Interviewer: What is the target?

Designer: An acylphosphatase from Letharia. The site is a face of its beta sheet, together with neighbouring loops and the end of the chain. Every structure and binding outcome here is computed rather than measured.

Interviewer: The target sequence is: MSQQRISYTVHGTVQGVNFRSFTQSKAKSLNLTGFVANTSDDKVAGEAQGSEDSIKSFLKELNNGPGAAHVVKVEKEEIKTKEGEKSFGTQ

The starting binder, a nanobody, is: QVQLQESGGGLVQAGGSLRLSCAASGNTSRIYVMGWYRQAPGKERELVASITDSGIPIYADSVKGRFTISRDNAKNTVYLQMNSLKPEDTAVYYCAALLDGSGFGIFEDEDDYDYWGQGTQVTVSS

The predicted pose of the binder on its target:
């Protein structure tokens, strides 16, 4: 049972389109912990932790995005796992 | 044990700039989030900005576009560049650190932070 953590950044027309709620919902359904936030440069970014398969599915969902969004690119980087994270939140 | 030491506070006229620094020492390997809170006289302590070890910043709405948080993980130091300062930014600014493994929820909840600095006064005159 290996855990993986990533940081991710979603580029495109992604703010003001319920992207954070969409992301949180998908992460919870995949049993991921982490967070999602709007950035000051009009992107969506955060961290996510869970199984490799759940992370892969999560990234696929981010590339699709909610209906009102237009996703150009999702960047990711593997980062150190964290202990004791309670949930997947919006920041 | 982690110790946090703030520096860079002072007196500045409205419209000016200051840069705060906070250096962490001790058992720093578990530090996940570092951030800045402030407390004005008669008010509760409030988040200003925080940043994860992956570099993702969170800002209070009142400082967005004026303040920039950054972090040097190699030096275990967090910085707050404060531009376009206003009299309402006058407060004691506290550095805070949240450890990996301490049962955290949201970065805005000051009760989740494990270590605090002594604070540095920022005074913005009109």
């Amino acid at each position: 049972m290996s855990q993986q953590r990533i940081s991710y950044t979603v580029h495109g027309t992604v703010q003001g389109v319920n992207f954070r709620s969409f992301t949180q919902s998908k992460a919870k359904s995949l049993n991921l912990t982490g967070f999602v936030a709007n950035t000051s440069d009009d992107k969506v970014a955060g961290e996510a932790q869970g199984s490799e398969d759940s992370i892969k599915s999560f990234l696929k969902e981010l590339n699709n995005g909610p209906g009102a969004a237009h996703v150009v690119k999702v960047e990711k980087e593997e980062i150190k796992t964290k202990e004791g994270e309670k949930s997947f939140g919006t920041q | 044990q982690v110790q946090l030491q703030e520096s860079g506070g002072g007196l500045v006229q409205a419209g000016g700039s200051l840069r705060l620094s906070c250096a962490a020492s001790g058992n720093t390997s578990r530090i996940y989030v570092m951030g800045w809170y402030r407390q004005a006289p008669g008010k509760e302590r409030e988040l200003v900005a925080s940043i994860t070890d992956s570099g993702i910043p969170i800002y209070a709405d009142s400082v967005k576009g004026r303040f920039t948080i950054s972090r040097d993980n190699a030096k275990n130091t967090v910085y707050l560049q404060m531009n376009s300062l206003k009299p309402e930014d006058t407060a004691v600014y506290y550095c805070a650190a949240l450890l990996d493994g301490s049962g955290f929820g949201i970065f805005e909840d000051e009760d989740d932070y494990d270590y605090w600095g002594q604070g540095t006064q920022v005074t913005v005159s009109s």

How do they meet?

Designer: Numbering each chain sequentially, with no antibody scheme, the binder's CDR1 and CDR2 gather around target Glu47, while CDR3 reaches from target Lys82 to Gln91.

Interviewer: The first trial is p.Ser29Asp, in the binder's CDR1. What happens?

Designer: It ranks about level with the start, which remains the incumbent. Serine and aspartate both only graze target Lys80, and the new charge forms no salt bridge.

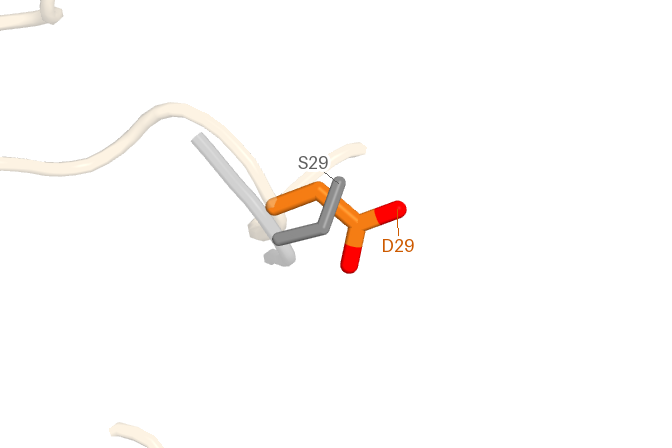
The p.Ser29Asp mutation, with no target residue near enough to draw; close-ups show old side chains in gray, new ones in orange and target residues in blue. The close-ups each come from a single predicted structure, whose polar contacts are dashed; only those that persist from model to model count as bonds in the text.

Interviewer: What about p.Gly103Ala with p.Ile106Arg, both in CDR3?

Designer: Computed binding goes up sharply, and this becomes the incumbent. Binder Ile106 only brushes target Gln91, whereas arginine hydrogen-bonds to the backbone of target Thr90. Binder Gly105 also gains a backbone hydrogen bond to Gln91. Ala103 lightly touches target Gly84, as glycine does, and now Lys86 too. The new bonds may anchor the loop, and alanine may stiffen it, but neither mutation can be credited separately.

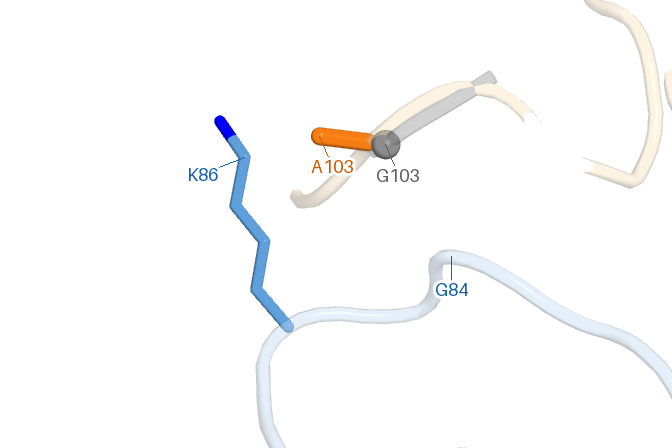
The p.Gly103Ala mutation beside target Gly84 and Lys86.

Interviewer: Next, p.Ser54Asp in CDR2 with p.Asp112Ser in CDR3?

Designer: The pair ranks far lower, with no reliable pose. In the incumbent, binder Ser54 hydrogen-bonds to target Glu47 and rests against Ile79, while binder Asp112 just skims target Lys86. Aspartate at 54 would face another negative charge, a plausible problem, though the two mutations are not separated.

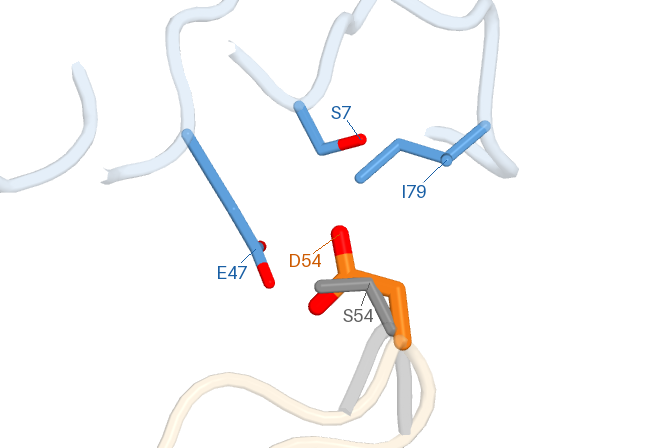
The p.Ser54Asp mutation laid onto the earlier pose, with target Ser7, Glu47 and Ile79.

Interviewer: And p.Asp53Glu with p.Ser54Tyr, side by side in CDR2?

Designer: The predicted effect is strongly negative, and the binder's placement becomes uncertain. Binder Asp53 normally forms a salt bridge with target Lys82, despite lying near Glu47. Glutamate lengthens that side chain, while tyrosine puts a large ring where serine fits between target Glu47 and Ile79. Crowding is one possible cause.

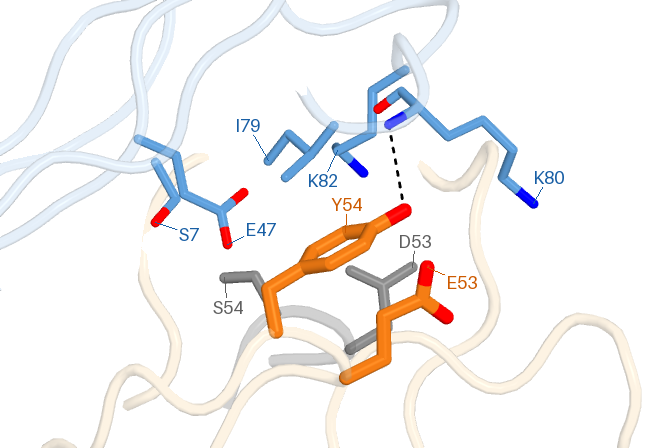
The p.Ser54Tyr and p.Asp53Glu mutations among target Ser7, Glu47, Ile79, Lys80 and Lys82.

Interviewer: How does p.Asp100Val, in CDR3, fare?

Designer: It ranks much lower, and no dependable arrangement emerges. Binder Asp100 lies against target Lys82 and hydrogen-bonds to the backbone of Glu83. Valine's branched, nonpolar side chain cannot make that bond, which may loosen the grip on this target loop.

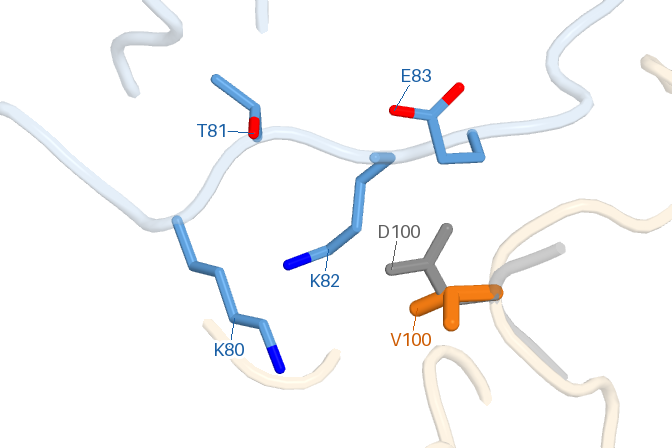
The p.Asp100Val mutation laid onto the earlier pose, near target Lys80, Thr81, Lys82 and Glu83.

Interviewer: Suppose p.Asp53Ser is combined with p.Arg106Asp?

Designer: Computed binding goes down steeply, leaving no trustworthy pose. Serine at binder position 53 cannot form the salt bridge to target Lys82, and aspartate at 106 lacks arginine's reach and its ability to donate a hydrogen bond to the target's Thr90 backbone. Either loss could matter.

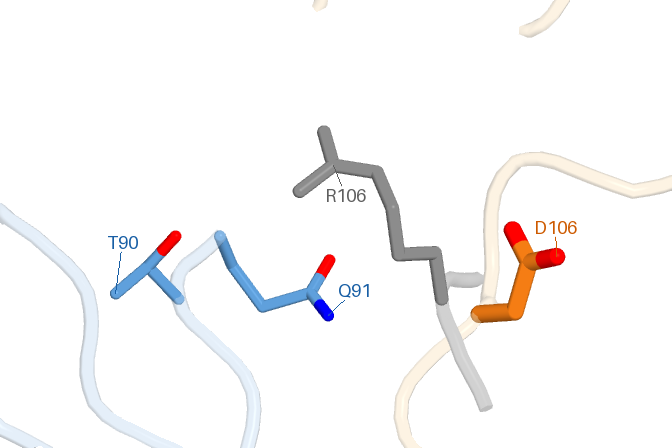
The p.Arg106Asp mutation beside target Thr90 and Gln91.

Interviewer: What does p.Asp53Glu do alone?

Designer: It ranks lower, so the incumbent stays. Binder Glu53 keeps the salt bridge to target Lys82, adds one to Lys80, and no longer sits close to Glu47. That looks favorable, so the contacts do not explain the result. The drop is smaller than with p.Ser54Tyr alongside, suggesting that the tyrosine does additional harm.

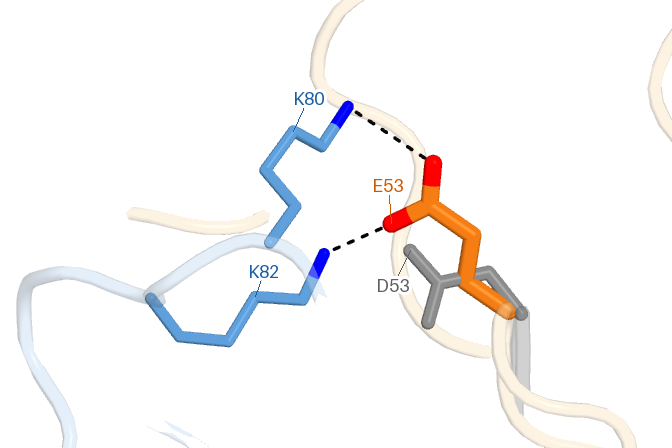
The p.Asp53Glu mutation with target Lys80 and Lys82.

Interviewer: And p.Asp100Tyr?

Designer: Its predicted effect is heavily negative, without a credible docking position. Unlike valine, tyrosine can hydrogen-bond, but its hydroxyl sits at the far end of a ring. It probably cannot reproduce aspartate's short link to the target's Glu83 backbone while fitting against Lys82.

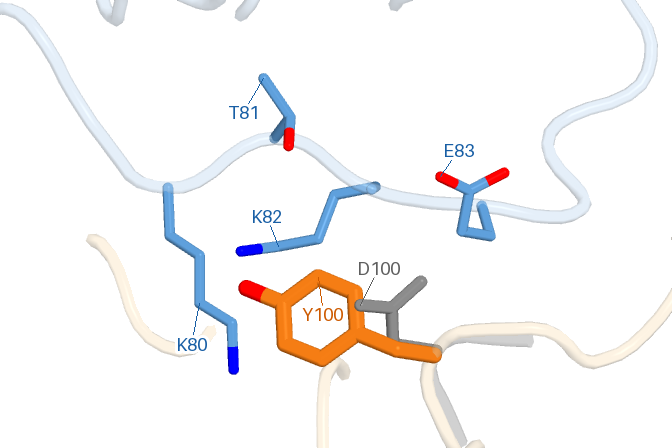
The p.Asp100Tyr mutation laid onto the earlier pose, with target Lys80 through Glu83.

Interviewer: What comes of p.Ser54Pro with p.Ile56Pro, in CDR2?

Designer: Together they rank far below the incumbent, and the complex is poorly defined. Proline at binder position 54 removes the hydroxyl that bonds to target Glu47. At 56 it replaces an isoleucine nestled against target Phe35 and Gly46. Prolines also restrict the backbone, so the loop itself may change shape.

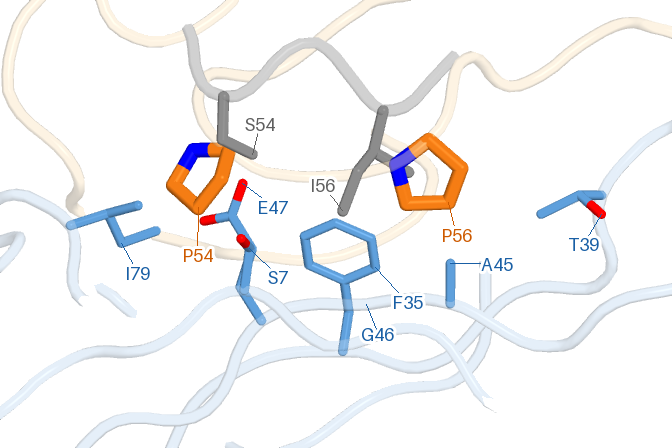
The p.Ile56Pro and p.Ser54Pro mutations laid onto the earlier pose, near target Phe35, Gly46, Glu47 and Ile79.

Interviewer: How about p.Tyr32Met in CDR1 with p.Phe107Leu in CDR3?

Designer: There is a large fall in computed binding, and no convincing pose. Binder Tyr32 hydrogen-bonds to target Arg5 and Glu47 and leans on Glu47 and Lys82; methionine has neither its ring nor its hydroxyl. Binder Phe107 lies against target Phe35 and Gln91, with a backbone hydrogen bond to the latter. Leucine could keep that bond but offers less flat surface. The share due to each mutation is unknown.

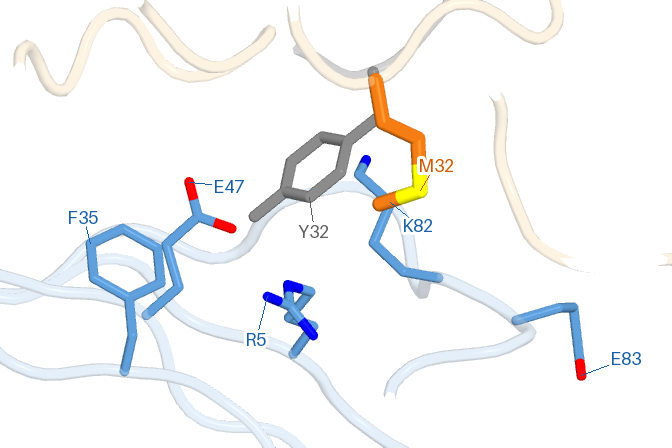
The p.Tyr32Met mutation laid onto the earlier pose, with target Arg5, Phe35, Glu47 and Lys82.

Interviewer: And p.Gly105Asp, in CDR3?

Designer: The predicted effect is negative. The position keeps its backbone hydrogen bond to target Gln91, and binder Tyr59 gains contact with target Ser40. However, binder Gly101 loses its backbone pairing with target Glu83, and binder Phe104 leaves target Glu85. Glycine may permit a loop shape that aspartate disturbs.

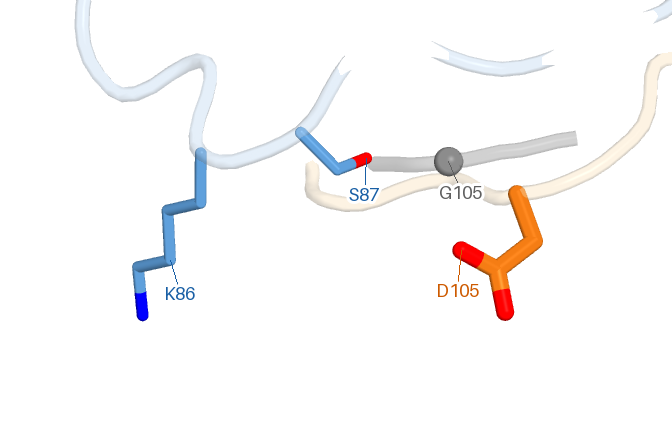
The p.Gly105Asp mutation near target Lys86 and Ser87.

Interviewer: What happens with p.Tyr32Trp?

Designer: It ranks far lower. Tryptophan still hydrogen-bonds to target Glu47 and touches Lys82, but it trades packing against Glu47 for Phe35 and loses the bond to Arg5. A tyrosine hydroxyl can both donate and accept hydrogen bonds, whereas tryptophan's ring nitrogen only donates, so tyrosine seems better suited to this oppositely charged pair.

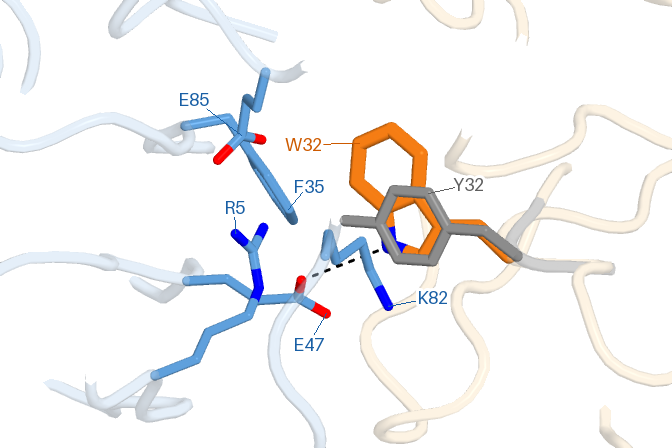
The p.Tyr32Trp mutation among target Arg5, Phe35, Glu47, Lys82 and Glu85.

Interviewer: Where does p.Asp112Thr, in CDR3, land?

Designer: It ranks higher and becomes the incumbent, joining p.Gly103Ala and p.Ile106Arg. Aspartate only skims target Lys86, and threonine makes no lasting target contact. Elsewhere, binder Phe104 settles against target Lys82 and framework Lys64 meets target Ser40, although binder Gly101 loses its backbone bond to target Glu83. The benefit is presumably indirect, perhaps through the way CDR3 sits.

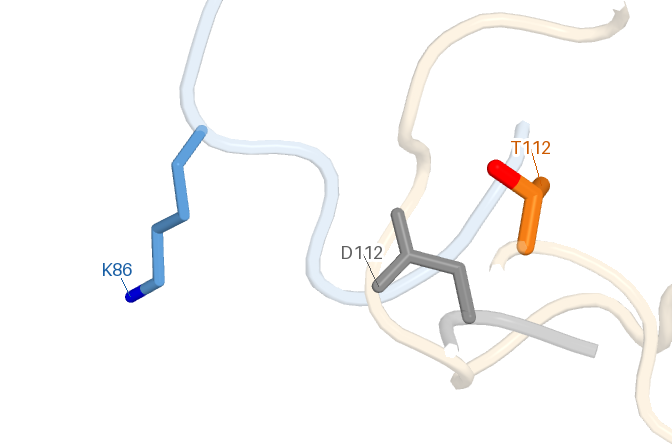
The p.Asp112Thr mutation with target Lys86.

Interviewer: On that incumbent, what does p.Asp100Glu do?

Designer: Computed binding goes down a long way. Glutamate keeps the contact with target Lys82 and the bond to the Glu83 backbone, and even adds a salt bridge to Lys80. But binder Phe104 comes away from Lys82. Taken with valine and tyrosine, this suggests that aspartate's exact size and geometry matter, beyond its charge.

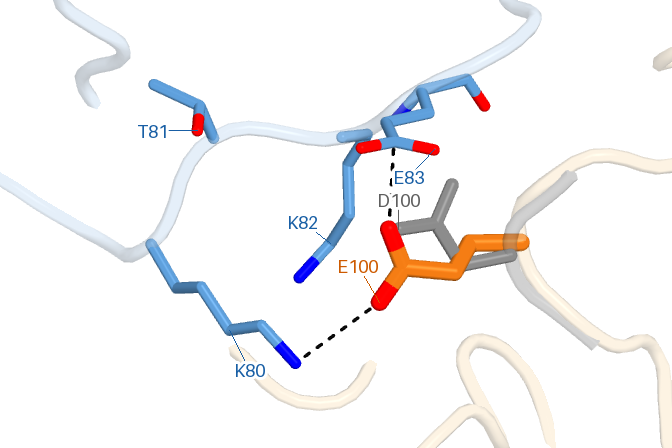
The p.Asp100Glu mutation alongside target Lys80, Thr81, Lys82 and Glu83.

Interviewer: And p.Tyr32Arg with p.Gly105Ala?

Designer: The predicted effect is severely negative, and the binder's position is unresolved. Arginine could pair with target Glu47, but it would bring positive charge near Arg5 and Lys82, where tyrosine is neutral. Alanine may constrain the stretch of binder backbone that bonds to target Gln91. Neither explanation is isolated here.

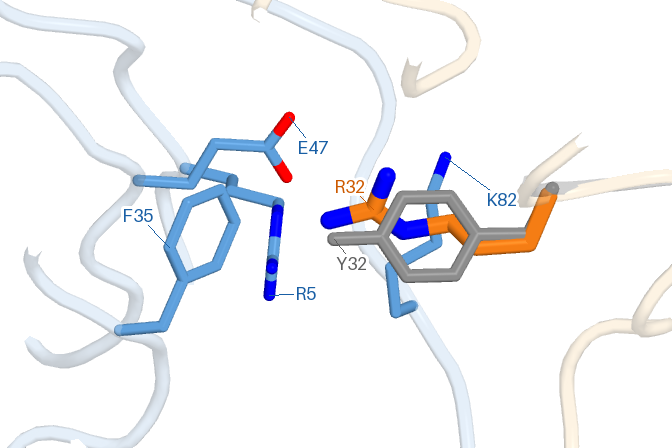
The p.Tyr32Arg mutation laid onto the earlier pose, with target Arg5, Phe35, Glu47 and Lys82.

Interviewer: What about p.Ile58Tyr, in CDR2?

Designer: This ranks much lower, with no settled pose. In the incumbent, binder Ile58 makes only glancing contact with target Ala37 and Gln91. A tyrosine ring may be too large for that gap, though such light contacts explain little.

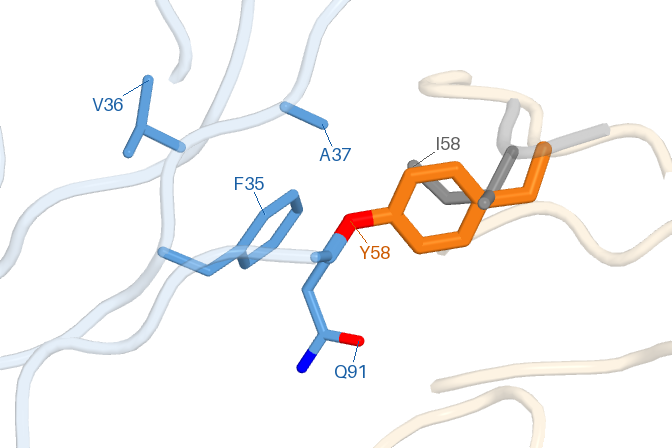
The p.Ile58Tyr mutation near target Phe35, Val36, Ala37 and Gln91.

Interviewer: Which design comes out best overall?

Designer: The one carrying p.Gly103Ala, p.Ile106Arg and p.Asp112Thr. It ranks far higher than the start, with a confidently predicted interface. Its sequence is: QVQLQESGGGLVQAGGSLRLSCAASGNTSRIYVMGWYRQAPGKERELVASITDSGIPIYADSVKGRFTISRDNAKNTVYLQMNSLKPEDTAVYYCAALLDGSAFGRFEDEDTYDYWGQGTQVTVSS

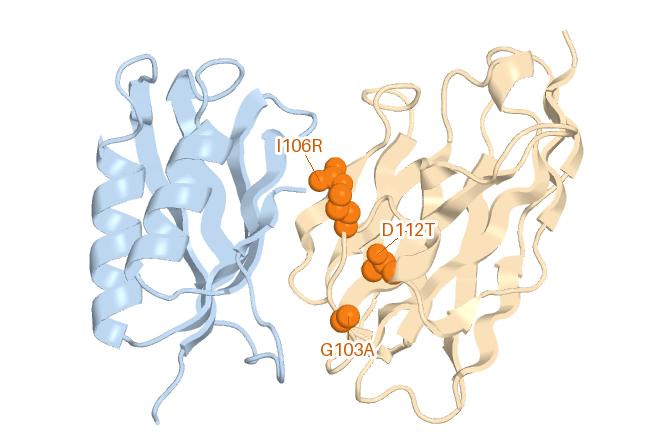
The final complex, with the target in pale blue, the binder in pale orange and side chains differing from the start as orange spheres.

Interviewer: So what does this target want from a binder?

Designer: The predictions favor neutral hydroxyl groups around target Glu47, supplied by binder Tyr32, Thr52 and Ser54, with the tyrosine also reaching Arg5. Target Phe35 takes hydrophobic partners, binder Ile56 and Phe107. Along the target's Lys82 loop, short aspartates are preferred at binder positions 53 and 100, with Phe104 packed nearby. The target's last two residues offer hydrogen bonds to binder Arg106 and to the backbone of Gly105 and Phe107. The best design also has alanine at 103 and an uncharged threonine at 112.

The predictions argue against replacing Tyr32, enlarging positions 54 or 58, or giving up glycine at 105. They also disfavor lengthening either aspartate: both glutamates gain a salt bridge to target Lys80, yet both lower computed binding.